Q: What is the target, and where does the binder sit?

A: It is a bacterial D-alanyl-D-alanine dipeptidase from Pseudomonadota. A 68-residue minibinder covers a tryptophan-bearing helix and the loops around it. All structures and outcomes here are computed predictions of that interface, not measurements.

Q: The target sequence is MLVEITPEAFDVRLDLRYASADNFTGQPVYGRAACYLHADAVPLLQHAIDLAALQGFRLRLFDGFRPSEAQWALWGHTPDAEFLADPRRGSPHSMGAAIDLTLEDARTGEILDMGTGFDDMCEASHHGSTAISTEAQRNRFLLLGIMSTAGWDFYSKEWWHYQLFRPRGRYPVLRDGEACPALMPPGTPRAPDVVTDAAPGSLPSGGI

The starting binder is SDEEDEELKKELEELLSKLNEDEREFVEAPEVAMRGVFGNYKPSPKQQKKRLESMIETAKEIIEEKKQ

Predicted starting complex, target first:
Amino acid sequence: MLVEITPEAFDVRLDLRYASADNFTGQPVYGRAACYLHADAVPLLQHAIDLAALQGFRLRLFDGFRPSEAQWALWGHTPDAEFLADPRRGSPHSMGAAIDLTLEDARTGEILDMGTGFDDMCEASHHGSTAISTEAQRNRFLLLGIMSTAGWDFYSKEWWHYQLFRPRGRYPVLRDGEACPALMPPGTPRAPDVVTDAAPGSLPSGGI
Amino acid sequence: SDEEDEELKKELEELLSKLNEDEREFVEAPEVAMRGVFGNYKPSPKQQKKRLESMIETAKEIIEEKKQ
């Protein structure tokens, strides 16, 4: 079951990049700008919100639940396992078990400098990179400290991506409309079923 | 090039002929999804080649797994 994440219910900012053209495909993927997460993620998100607020920051969300149909479309656009989670194995996003985010100043709304942008798939986006300014390194460590303390696992290649513990095998890959109102445009082709019990946990997958 | 793309398309059709309907749908699912979501998206020649190569790879993997 998925829970809608709104600014009214959760003191967060939504900046849903796949609901607009501001993403690596240059085109909207979702037909509706809404963010959902698996119910198990809600307490962890609230904890992260509270920790960020004590430091003067608000979470700014780029993505949450991504219907399997969206993952298949992204894979069709850019079929590269070094860049995208293979939809045949499932993305943690398609399980409602992952979130992409940054921090903004809670008073001014200014987005913290993280050194690279959302979905910049390069070594400079990896956790621990020293190819970015010391300020950006500190900001990434701040986000990592907040999210990890709140119980989220990080993905080493994407500073923006966090997920529930070992989501594969614990959460099913969900198609559009199965566990929340549809996000995809009307007429979107249905995704194939995905078997979730097969692969041991070496995921090349990231937040994309 | 057009000539290289035609060779890849020919290889893909040969591989698809060895698959059942469900397996073929699985190989073609990224293309179907991309067209359904992005409409009139026109891939570059480089992207077109990558997509054909990706489908060929998927088809080969399915065929190999069937031997187990």

Swaps are always in the binder, and the residues they touch are the target's. Ala29 touches Trp72 and Pro192; Ala33 touches Trp72 and Ala73. Would you keep or drop a design with phenylalanine in place of Ala29 and leucine in place of Ala33?

A: Drop it; predicted binding suffers badly. Phe29 reaches along target residues 189–192, and Leu33 adds Glu69 and Pro189. Despite the added contacts, one of them may crowd the interface.

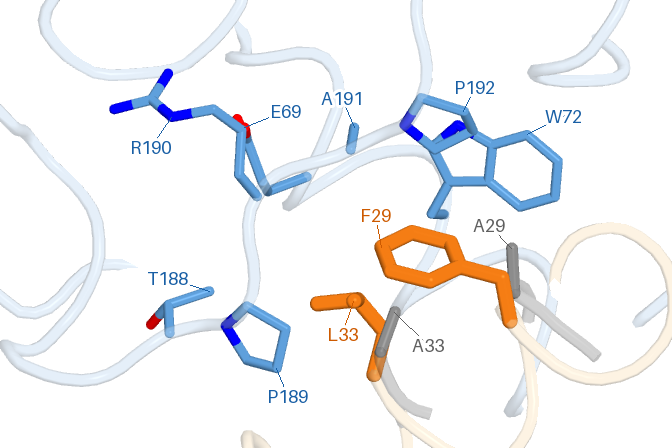
Leucine in place of Ala33 and phenylalanine in place of Ala29, old side chains gray and new orange, with target Glu69, Trp72 and Pro189 in blue. These views use one predicted model apiece and draw its polar contacts as dashes; some don't hold up in repeat predictions, and the text doesn't count them.

Q: Phe26 rests against Trp72, Arg88 and Pro192, and Met34 against Gly76 and His77. Good or bad: glutamate in place of Phe26, tyrosine in place of Ala33 and proline in place of Met34?

A: Very bad, by prediction. No reliable binding arrangement emerges. Buried charge, crowding or a proline-distorted helix could each be responsible.

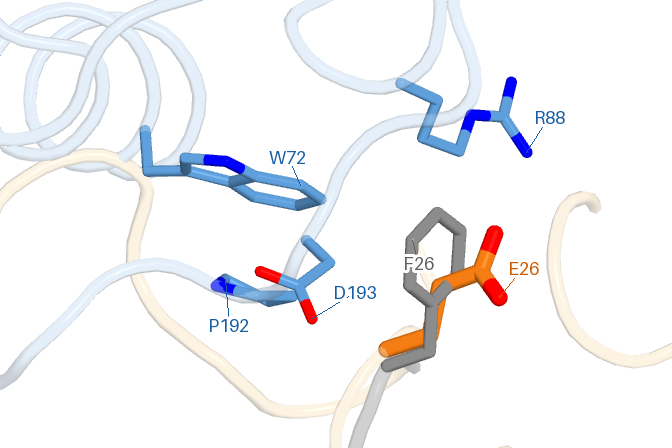
Glutamate in place of Phe26, overlaid on the earlier pose beside target Trp72, Arg88 and Pro192.

Q: Pro30 contacts Trp72 and Trp75, while Lys50 grazes Pro79. How would binding shift with tryptophan in place of Phe26, leucine in place of Pro30 and valine in place of Lys50?

A: It is predicted to weaken sharply. The binder cannot be placed with confidence, so contacts offer no explanation.

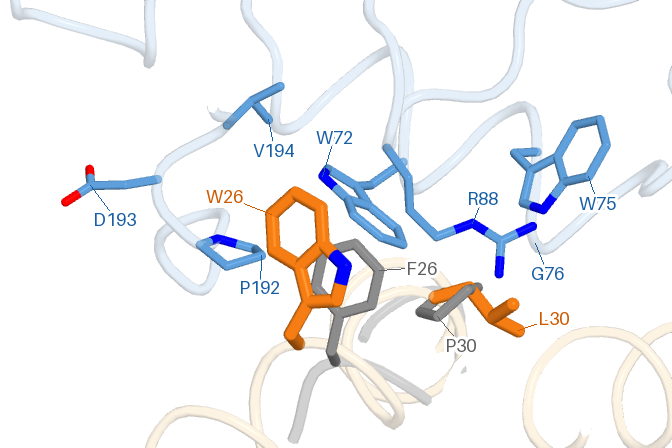
Tryptophan in place of Phe26 and leucine in place of Pro30, near target Trp72, Trp75 and Arg88.

Q: Val32 meets Pro189, and Val37 meets the target's Val29 and Ala73. If I introduce glutamate in place of Val32 and leucine in place of Val37, does binding go down?

A: Yes, predicted binding drops steeply. Glu32 only brushes Pro189, and Leu37 trades target Val29 for Met184 and Pro185. The compact valines may fit these nonpolar surfaces better.

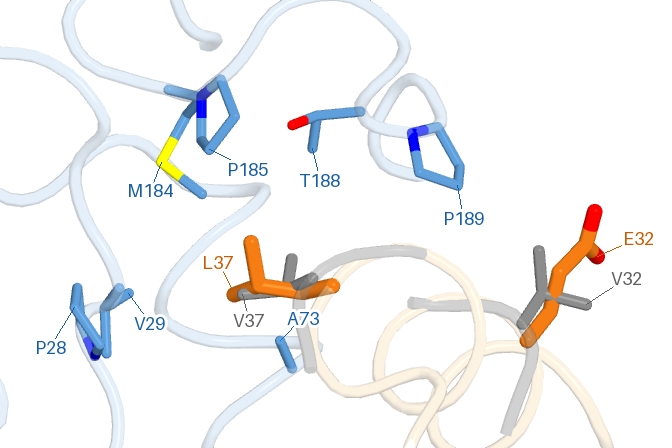
Leucine in place of Val37 and glutamate in place of Val32, near target Val29, Met184 and Pro189.

Q: Glu61 forms a salt bridge with Arg88. Say whether binding rises with aspartate in place of Glu61, leucine in place of Pro30 and arginine in place of Lys50.

A: It doesn't; predicted binding falls greatly, with no dependable pose. Both designs containing Leu30 fare this way, which casts suspicion on it without isolating it.

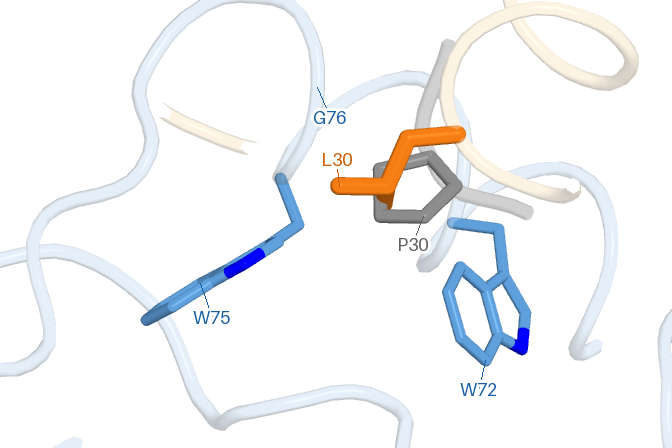
Leucine in place of Pro30, beside target Trp72, Trp75 and Gly76.

Q: Keep or drop methionine in place of Phe26, against Trp72, with tryptophan in place of Lys50, near Pro79?

A: Either way; predicted binding hardly shifts, so the start remains the running best. Met26 retains all three partners, suggesting a ring is optional there. Trp50 lies against Thr78 and Pro79, but Arg51 leaves Pro79 and Thr58 loses its hydrogen bond to Arg88.

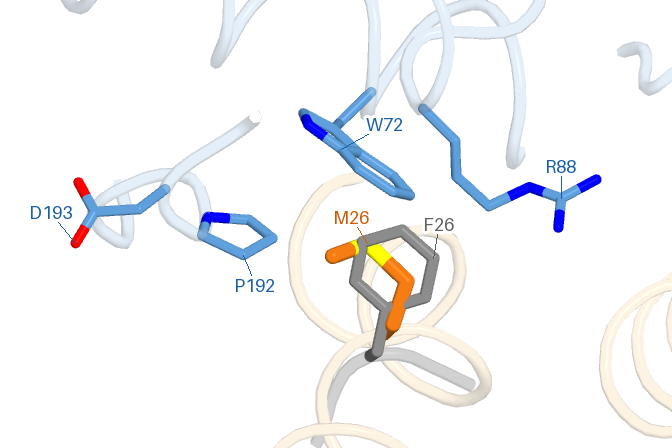
Methionine in place of Phe26, among target Trp72, Arg88 and Pro192.

Q: Good or bad: phenylalanine in place of Val37, which touches Ala73, and tryptophan in place of Thr58, which bonds to Arg88?

A: Very bad for predicted binding, and the pose is uncertain. Either ring might be hard to accommodate.

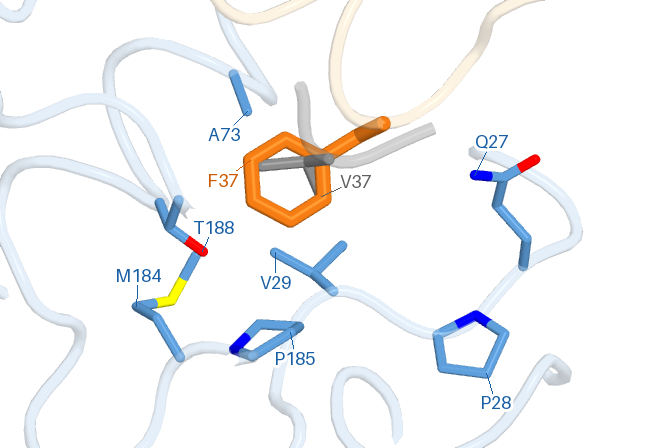
Phenylalanine in place of Val37, near target Val29, Ala73 and Met184.

Q: Phe38, in a loop, nestles among the target's Thr25, Gln27, Val29, Ala73 and His77. Arg51 touches Pro79. How would binding shift with alanine in place of Phe38 and glutamate in place of Arg51?

A: It is expected to weaken greatly. No trustworthy complex emerges. Removing the ring plausibly leaves a hollow, though the charge reversal may also matter.

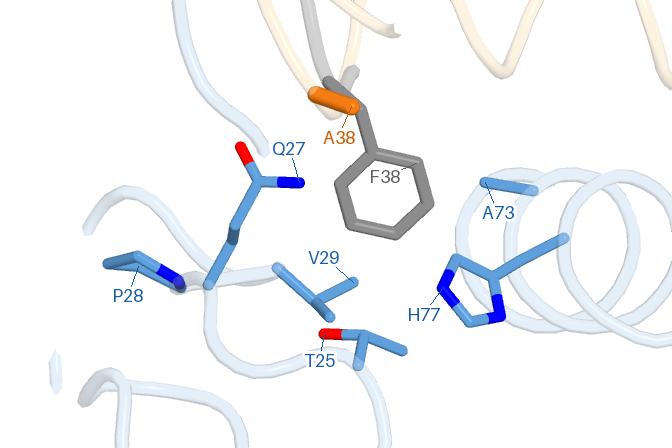
Alanine in place of Phe38, overlaid on the earlier pose near target Thr25, Gln27 and His77.

Q: Gly39 has no steady partner. If I introduce proline in place of Gly39 and phenylalanine in place of Ala29, beside Trp72 and Pro192, does binding go down?

A: No, predicted binding goes up, and this becomes the running best. Phe29 spans Trp72 and target residues 189–192, while Pro39 may stiffen the binder's loop. That points to Leu33 as the likely problem in the earlier pairing.

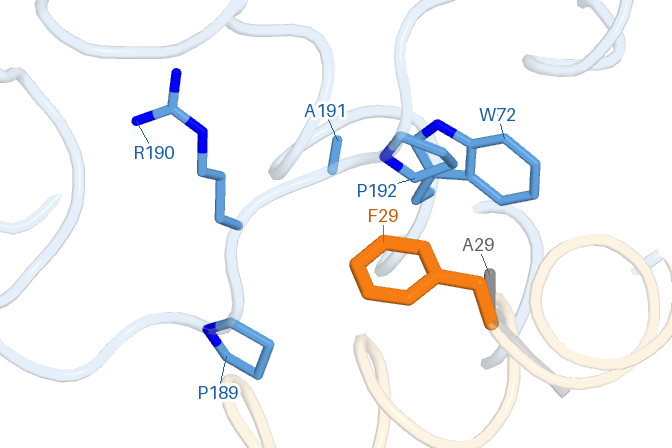
Phenylalanine in place of Ala29, with target Trp72 and Pro189 through Pro192.

Q: Say whether binding rises with glutamine in place of Pro30, which touches both tryptophans, and lysine in place of Glu65, which makes no lasting contact.

A: It does in the prediction, and both swaps carry forward. Gln30 keeps both contacts and hydrogen-bonds to Trp75. Ser54 leaves Pro79 and also bonds to Trp75, while Tyr41 bonds to the His77 backbone. This polar network probably helps, although Lys65 could contribute.

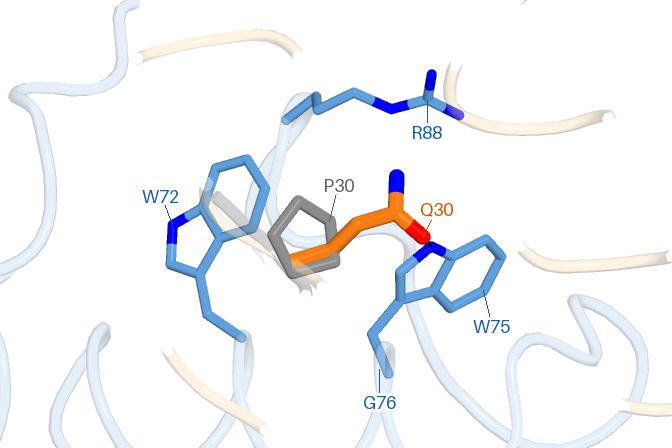
Glutamine in place of Pro30, beside target Trp72 and Trp75.

Q: Keep or drop alanine in place of Phe29, on the Pro189 loop, with methionine in place of Phe38, in its hollow by His77?

A: Drop it; predicted binding suffers. Ala29 gives up target residues 189–191, Met38 exchanges target Val29 for Leu74, and two hydrogen bonds to the target's backbone disappear. Losing either ring could explain the decline.

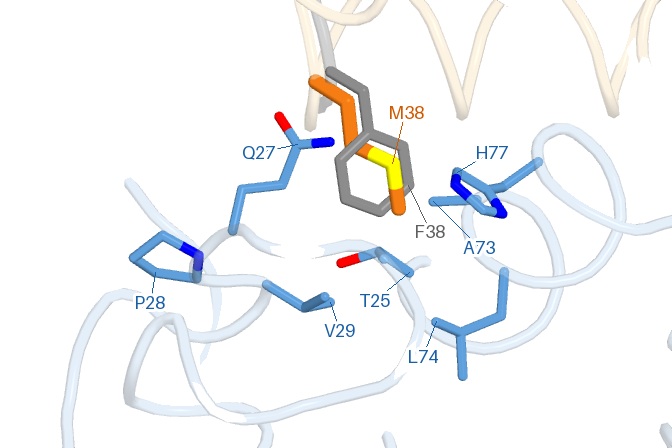
Methionine in place of Phe38, near target Val29, Leu74 and His77.

Q: In the running best, Lys50 forms a salt bridge with Asp80, and Val32 still meets Pro189. Good or bad: methionine in place of Val32 and glutamate in place of Lys50?

A: Very bad, as modelled. Met32 keeps Pro189, but Glu50 settles on Pro79 close to Asp80. Turning attraction into repulsion is the likelier cause.

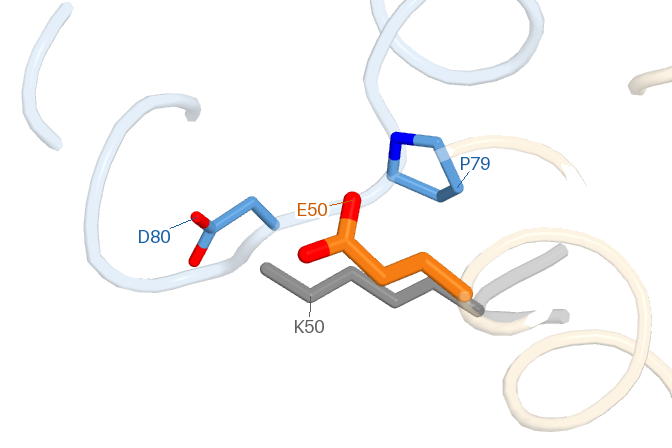
Glutamate in place of Lys50, beside target Pro79 and Asp80.

Q: Gln30 bonds to Trp75, Arg51 to the Gly76 backbone, and Thr58 to Arg88. How would binding shift with glycine in place of Gln30, threonine in place of Arg51 and aspartate in place of Thr58?

A: It is predicted to weaken sharply. Gly30 and Thr51 scarcely reach the target, and Tyr41 and Ser54 lose their hydrogen bonds. A salt bridge from Asp58 to Arg88 apparently cannot compensate.

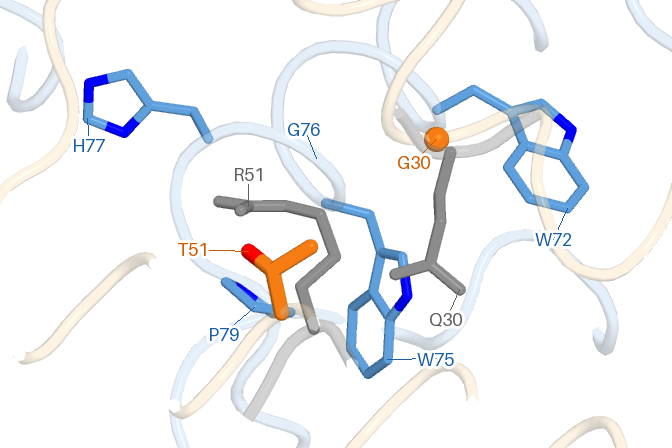
Glycine in place of Gln30 and threonine in place of Arg51, near target Trp75, Gly76 and Pro79.

Q: Gly36 just skims Pro189. If I introduce lysine in place of Gly36, isoleucine in place of Arg51 and tyrosine in place of Thr58, does binding go down?

A: No, predicted binding goes up, making this the running best. Lys36 lies along Gly187 and Pro189, and Ile51 against Pro79. Tyr58 contacts Trp72, Trp75, Asp86 and Arg88, hydrogen-bonding to Trp75 and Asp86. Its ring and hydroxyl seem suited to this partly aromatic, partly polar patch, though no swap is isolated.

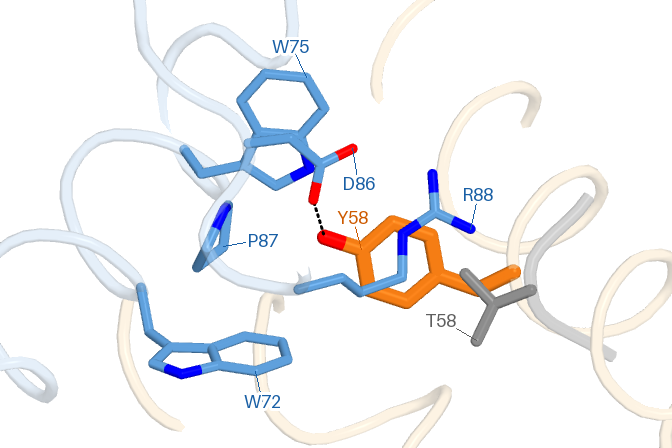
Tyrosine in place of Thr58, among target Trp72, Trp75, Asp86 and Arg88.

Q: Say whether binding rises with phenylalanine in place of Ala33, against Trp72 and Ala73, and phenylalanine in place of Ile51, against Pro79.

A: It doesn't; predicted binding is far lower. Phe51 keeps Pro79 and Phe33 adds Glu69, Thr188 and Pro189, but Phe26 loses Trp72 and Val37 loses both partners. Bulk at binder position 33 probably wedges the surfaces apart, consistent with the leucine and tyrosine designs.

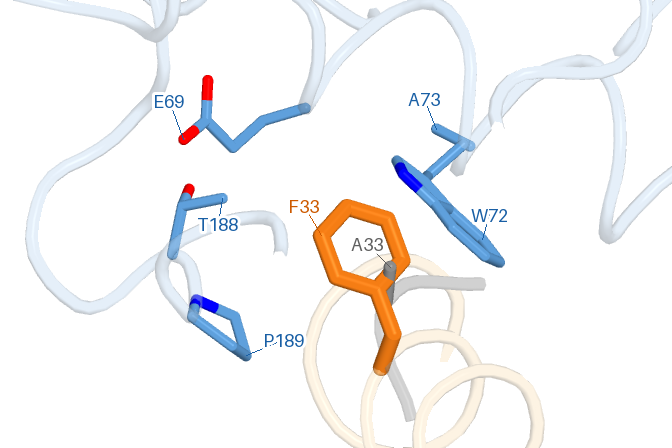
Phenylalanine in place of Ala33, near target Glu69, Trp72 and Ala73.

Q: Phe29 and Tyr58 both touch Trp72, while Val32 now only grazes Pro189. Keep or drop tyrosine in place of Phe29, asparagine in place of Val32 and asparagine in place of Tyr58?

A: Drop it; predicted binding suffers. Tyr29 keeps its contacts and adds a hydrogen bond to the Pro189 backbone, and Asn32 stays marginal. Asn58 reaches only Arg88, which is probably the main loss.

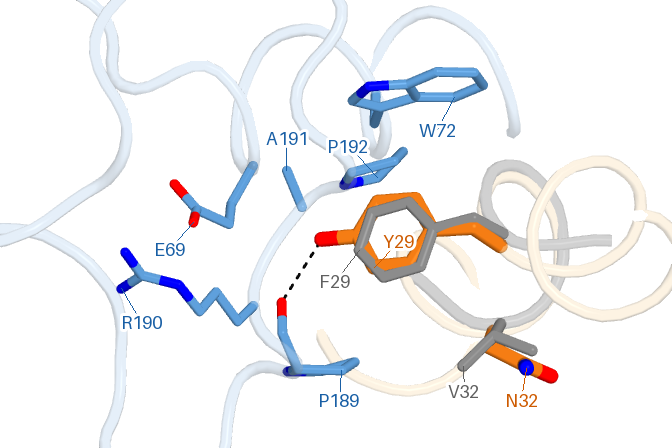
Tyrosine in place of Phe29 and asparagine in place of Val32, near target Trp72 and Pro189.

Q: Which design is best overall?

A: The one carrying Phe29, Gln30, Lys36, Pro39, Ile51, Tyr58 and Lys65. Its interface is confidently modelled, and its predicted binding is far better than the start's. Its sequence is SDEEDEELKKELEELLSKLNEDEREFVEFQEVAMRKVFPNYKPSPKQQKKILESMIEYAKEIIEKKKQ

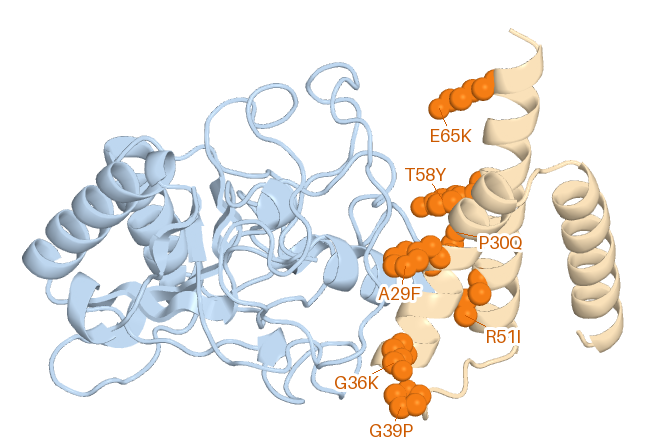
The final complex, with the target pale blue, the binder pale orange and the changed side chains as orange spheres.

Q: What does this target want from a binder?

A: The predictions favor nonpolar cover around the target's Trp72: phenylalanine or perhaps methionine at binder position 26, an aromatic ring at 29, and a small alanine at 33. Near the target's Trp75, they favor side chains that both pack and hydrogen-bond, as Gln30 and Tyr58 do. Val37 and Phe38 fill the patch by the target's Ala73, Ile51 covers Pro79, and Lys50 and Glu61 complement the target's Asp80 and Arg88.

They disfavor bulk at binder positions 33 and 37, leucine or glycine at 30, negative charge at 50, and removing the rings at 29, 38 or 58. Because the swaps come in groups, each preference remains an inference.